Researcher: The target is a PTS EIIB type-3 domain-containing protein from Erysipelotrichales, possibly just one domain of it, and the binder is an 83-residue minibinder.

Target sequence: MKILLVCAGGLSSSIVMKKVRKYGEEIGEDIVIEAVGVADCEEEAQKGYDCVLTAPQVRNRFKELQKMVSIPIEAMAPQDYAIGNAKNIVALAKKISAGKA

Starting binder: SDEEIRRAALDFQQEMLDLMQQMRRRHPEIFTPATDRRFARLKERYRRLANDPDASFRELLALFEELSGFEEDLNEALRRARQ

What does the site look like?

Modeller: The target's A8 and G9 form a loop leading into a helix that bears G10, L11, S12, I15, K18 and K19. Nearby are a loop carrying Q57 and R59 and a largely nonpolar helical patch around Y81, A82 and I83. The binder covers this surface with helices 1 and 3. Every structure and outcome here is computed, and none comes from measurement.

Researcher: With the starting binder as the baseline, does L61->I leave predicted affinity intact?

Modeller: No, predicted affinity drops. The binder's L61, on helix 3, grazes the target's P78 and A82, while isoleucine grazes Q79 and A82. Such faint contacts explain little, though branching near the backbone may suit the helix less well.

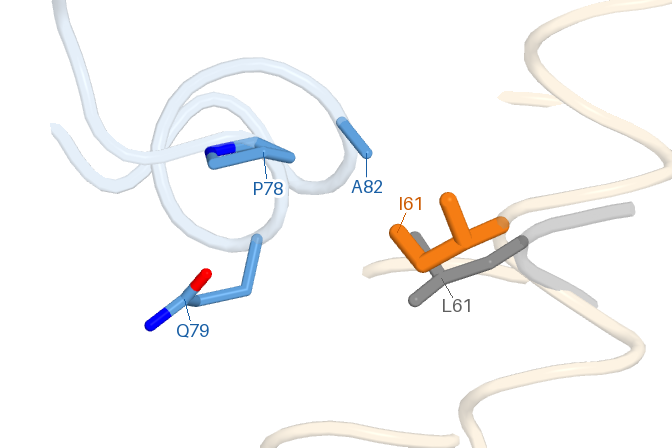
L61->I near the target's P78, Q79 and A82, with the old side chain gray, the new one orange and target residues blue. Only one of the repeated predictions is pictured each time, with dashes for its possible hydrogen bonds; the text follows the consensus of the predictions, so the two can differ.

Researcher: Is L19->I/E71->Q a predicted improvement in binding?

Modeller: No, a large predicted regression. On helix 1, isoleucine keeps leucine's contacts with the target's L11 and I15. On helix 3, E71 hydrogen-bonds to the target's S12 and the backbone of G10, L11 and S12, whereas glutamine only rests against L11. The binder's S68 also loses the target's Q57. A carboxylate suits the exposed backbone NH groups at a helix's start, so I suspect E71->Q, but the pair cannot be separated.

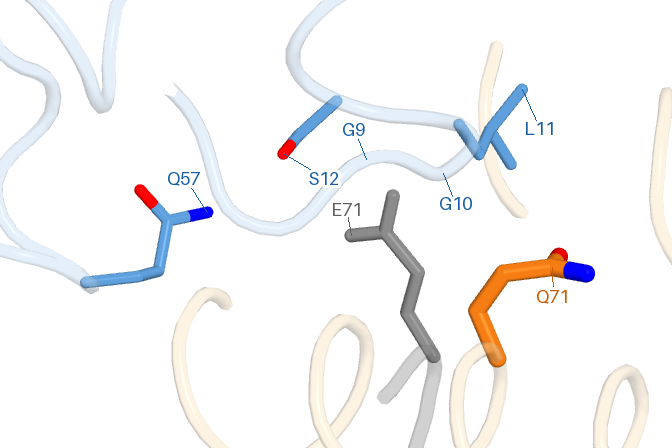
E71->Q beside the target's G9, G10, L11, S12 and Q57.

Researcher: Up, down or flat: how does I5->M affect modelled binding?

Modeller: Up, so M5 joins the baseline. Both side chains, early in helix 1, only brush the target's I83, and the contacts leave the gain unexplained.

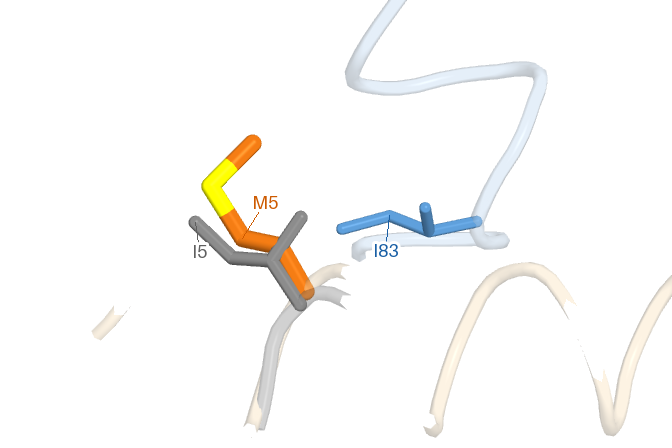
I5->M near the target's I83.

Researcher: Is F64->W/E71->F expected to hold the target as well as the baseline does?

Modeller: No, its predicted hold is far weaker. On helix 3, tryptophan keeps F64's packing against the target's Y81 and A82 and adds a hydrogen bond to the A82 backbone. Phenylalanine at 71 touches L11 but cannot make glutamate's hydrogen bonds. That loss may outweigh the gains, which include salt bridges to the target's K19, though tryptophan's bulk could also hurt.

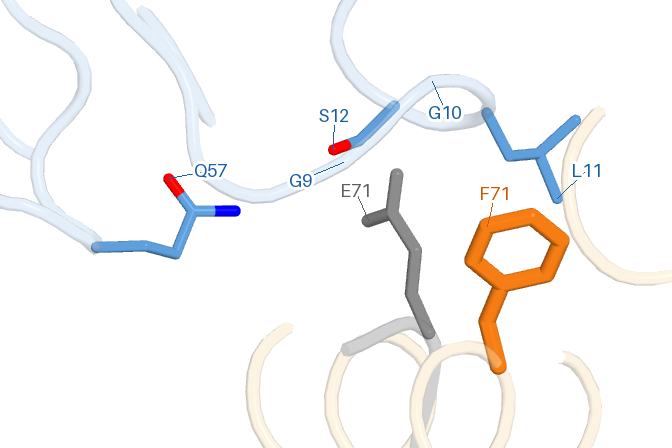
E71->F beside the target's G9, G10, L11, S12 and Q57.

Researcher: Does predicted affinity survive F12->Y/N75->L?

Modeller: No, it falls sharply in the prediction. The binder's F12, on helix 1, nestles among the target's S12, I15, V16, A82, I83 and G84. Tyrosine keeps these neighbours and hydrogen-bonds to the S12 backbone. On helix 3, N75 skims the target's A8, G9 and G10, while leucine settles against G9. The contacts show no obvious harm. Burying a hydroxyl might be costly, but either replacement could be responsible.

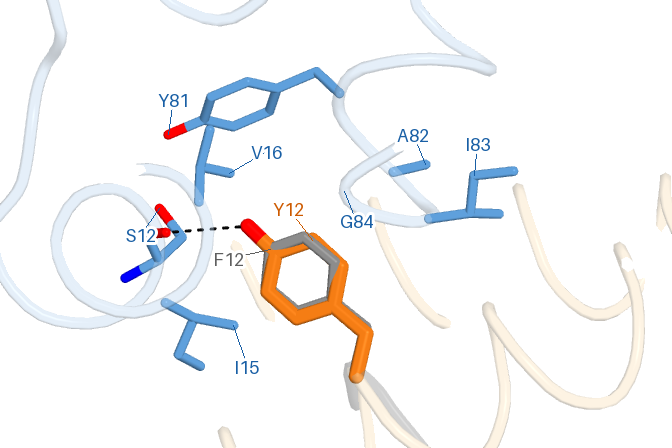
F12->Y among the target's S12, I15, V16, Y81, A82, I83 and G84.

Researcher: Does A8->G/L19->P improve computed binding?

Modeller: No, computed binding is much worse. Glycine nearly gives up the contact between the binder's A8 and the target's I83, and proline at 19 keeps L11 but loses I15. The binder's E71 also loses its hydrogen bonds to S12. Glycine loosens helices and proline kinks them, so helix 1 may be destabilized.

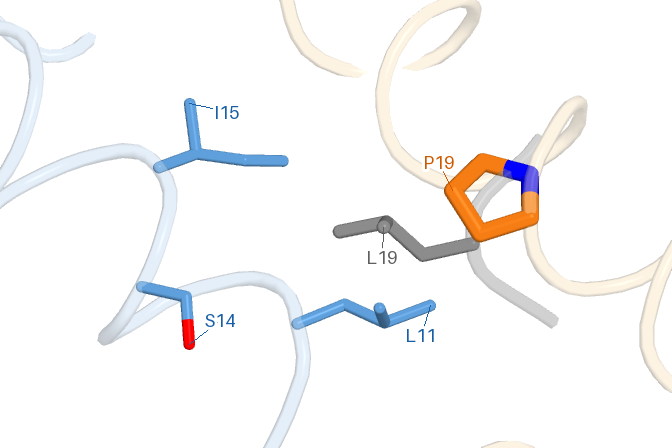
L19->P beside the target's L11, S14 and I15.

Researcher: Does S68->L send predicted binding up, down or nowhere?

Modeller: Up, and L68 enters the baseline alongside M5. Serine, on helix 3, touches and hydrogen-bonds to the target's Q57. Leucine gives up the hydroxyl but stays against Q57 and also reaches Y81. Covering that ring with a nonpolar side chain is probably worth more than the small polar contact.

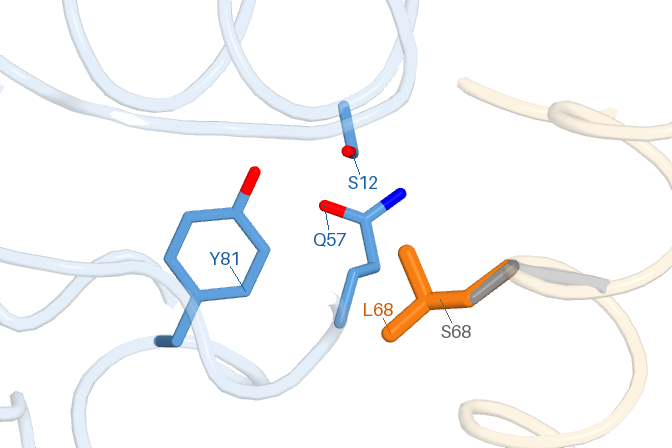
S68->L beside the target's S12, Q57 and Y81.

Researcher: Does the F64->A design still hold on as well in the model?

Modeller: No, it is predicted to hold less well. Alanine retains the target's A82 but cannot reach Y81, and the binder's F12 slips away from the target's S12, V16 and G84. The ring at 64 seems both to cover Y81 and to support neighbouring packing.

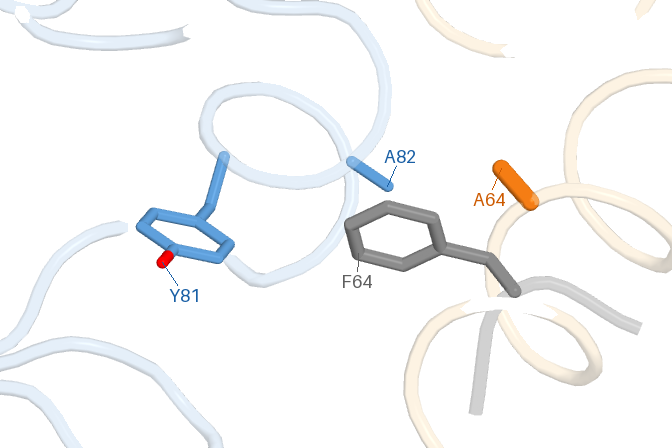
F64->A facing the target's Y81 and A82.

Researcher: Is expected affinity intact with M5->F/E71->K?

Modeller: No, expected affinity drops steeply, and the binder can no longer be placed reliably, so new contacts are unknown. In the baseline, M5 is peripheral, while E71 hydrogen-bonds to the target's S12 and Q57. A positive charge facing backbone NH groups is a plausible cause, though M5->F may contribute.

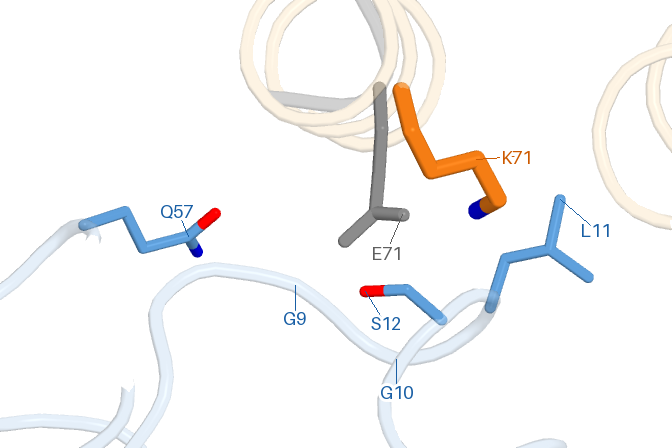
E71->K with the target's G9, G10, L11, S12 and Q57.

Researcher: Is E71->A alone a predicted improvement?

Modeller: No, a predicted regression. Alanine touches the target's L11 but loses G9 and the hydrogen bonds to S12 and Q57. The salt bridge from the binder's E65 to the target's R59 also goes. This single replacement shows that the glutamate itself matters in the model.

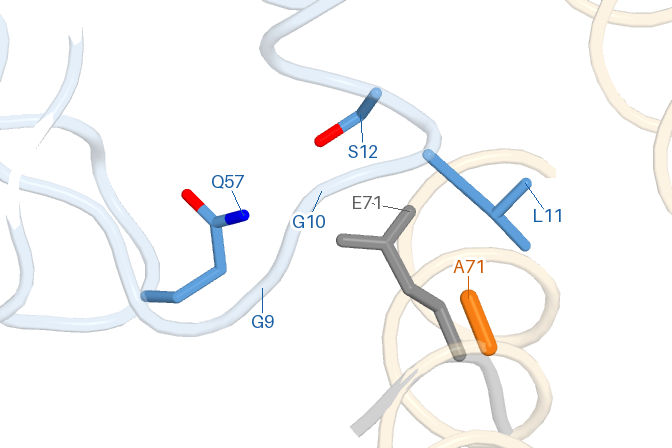
E71->A beside the target's G9, G10, L11, S12 and Q57.

Researcher: And E71->L: is modelled binding up, down or flat?

Modeller: Far down, with no trustworthy placement of the binder. Leucine, like alanine, lacks glutamate's hydrogen bonds to the target's S12 and Q57. It may fare worse because it also pushes nonpolar bulk against polar groups that need partners.

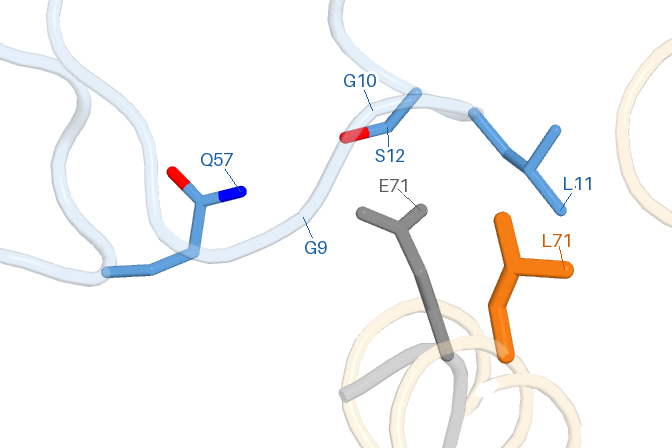
E71->L with the target's G9, G10, L11, S12 and Q57.

Researcher: Is M23->F predicted to keep the same hold?

Modeller: Yes, about the same, so the baseline keeps M23. This methionine, on helix 1, leans on the target's L11, while phenylalanine finds no lasting contact. The contact appears dispensable, perhaps because the binder's L19 already covers L11.

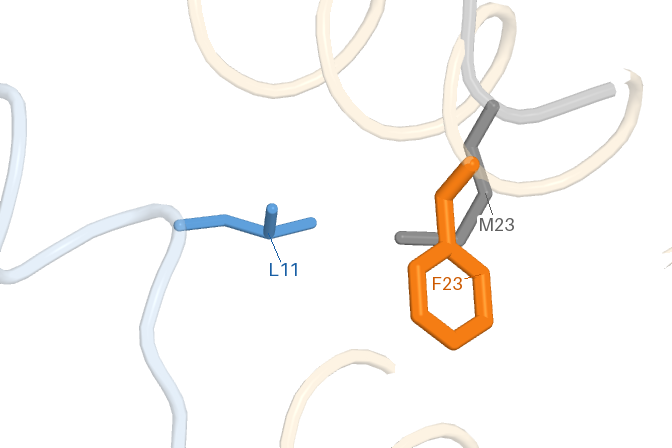
M23->F near the target's L11.

Researcher: Does F57->N/F64->L preserve computed affinity?

Modeller: No, computed affinity falls a long way. The binder's F57, on helix 3, lies against the target's Q79 and I83, and asparagine keeps neither. Leucine at 64 retains A82 but loses Y81. Removing both rings probably uncovers much of this patch, though each one's share is unknown.

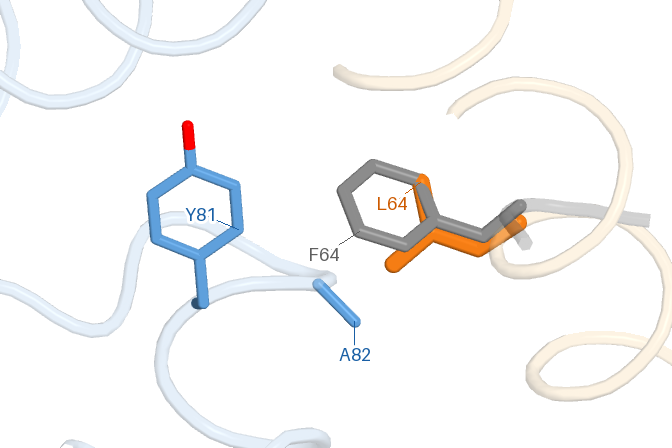
F64->L facing the target's Y81 and A82.

Researcher: Does A8->F improve predicted binding?

Modeller: No, predicted binding worsens. Like the binder's alanine, phenylalanine rests on the target's I83, and it gains no new partner. A rigid ring may fit awkwardly, but the contacts do not establish why.

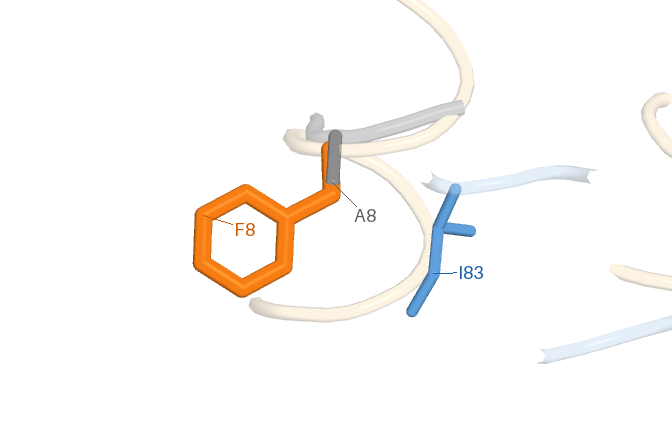
A8->F against the target's I83.

Researcher: Which way does F64->Y move modelled binding, if at all?

Modeller: Down. Tyrosine keeps the target's Y81 and A82, but its hydroxyl gains no hydrogen bond to the target. The binder's M16 loses the target's S12, and E65 loses R59, while E15 gains a salt bridge to K19. The added polar group may nudge the binder out of its best fit.

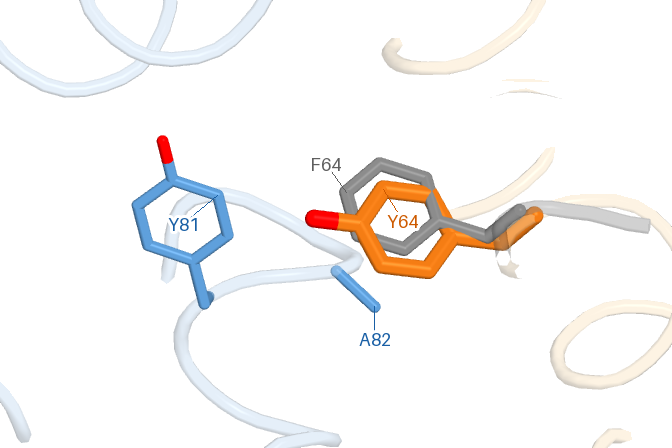
F64->Y facing the target's Y81 and A82.

Researcher: Is F12->V/N75->F expected to hold on as well as the baseline?

Modeller: Yes, the predicted hold is even better, and both replacements enter the baseline. Valine keeps the target's I15, A82 and I83 while giving up S12, V16 and G84. Phenylalanine turns asparagine's glancing contacts into packing on the target's G9, G10 and L11. Glycines leave a flat surface that suits a ring, and valine may ease crowding, but neither replacement can claim the gain alone.

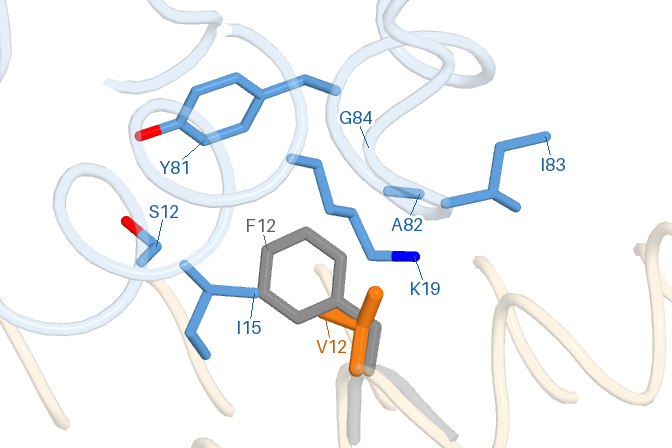
F12->V among the target's S12, I15, K19, Y81, A82, I83 and G84.

Researcher: Does E15->K leave predicted affinity intact?

Modeller: Yes, predicted affinity is essentially unchanged, and the baseline keeps E15. Lysine, on helix 1, still lies against the target's I15 but loses the salt bridge to K18. The binder's D11 meanwhile pairs with the target's K19. That may compensate, or these salt bridges may simply contribute little.

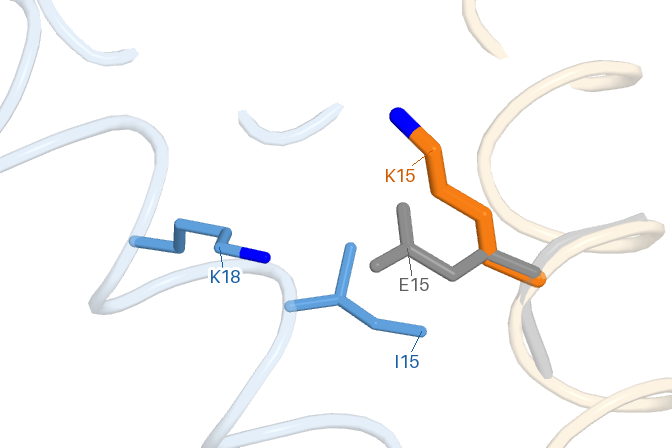
E15->K beside the target's I15 and K18.

Researcher: Is A8->K an improvement in computed binding?

Modeller: No, computed binding is neither better nor worse, so the binder's A8 stays. Lysine keeps the contact with the target's I83. Unlike phenylalanine, it can perhaps bend, laying its hydrocarbon stem there with its charge in water.

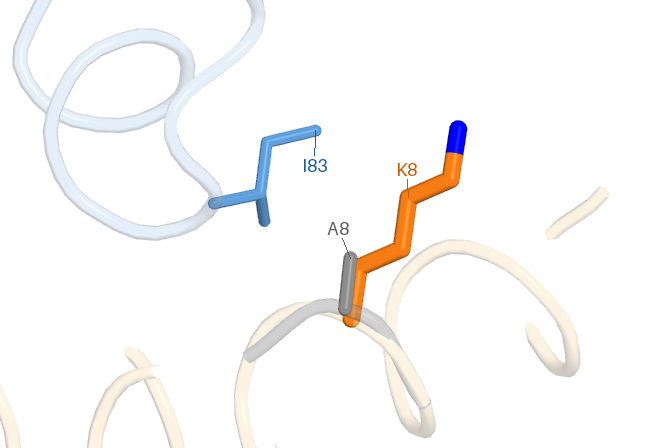
A8->K against the target's I83.

Researcher: Which design is best overall?

Modeller: The one carrying I5->M/F12->V/S68->L/N75->F. It is predicted to bind far better than the starting binder, and its interface is modelled with confidence.

Its sequence: SDEEMRRAALDVQQEMLDLMQQMRRRHPEIFTPATDRRFARLKERYRRLANDPDASFRELLALFEELLGFEEDLFEALRRARQ

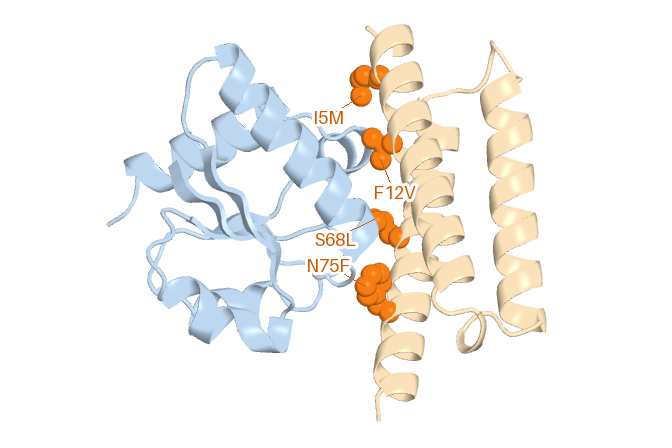
The whole final complex, with the target pale blue, the binder pale orange and side chains that differ from the start as orange spheres.

Researcher: What does this target want from a binder?

Modeller: The predictions favor glutamate at binder position 71, hydrogen-bonding to the start of the target's G10 to S12 helix turn. Every design that replaces it fares worse. Around it they favor nonpolar packing: phenylalanine at 64 against the target's Y81 and A82, ahead of alanine or tyrosine, and leucine at 68 against Q57 and Y81. The binder's V12, on the target's I15, A82 and I83, and F75, on G9 to L11, are supported as a pair. The binder's M5 and L61 are preferred to isoleucine, for unclear reasons.

The binder's F57, on the target's Q79 and I83, and L19, on L11 and I15, look worth keeping, though they change only in paired replacements. Binder positions 15 and 23 show some tolerance, and 8 accepts alanine or lysine. The predictions argue against a ring at 8, glycine and proline together in helix 1, and above all a bulky nonpolar side chain in place of E71.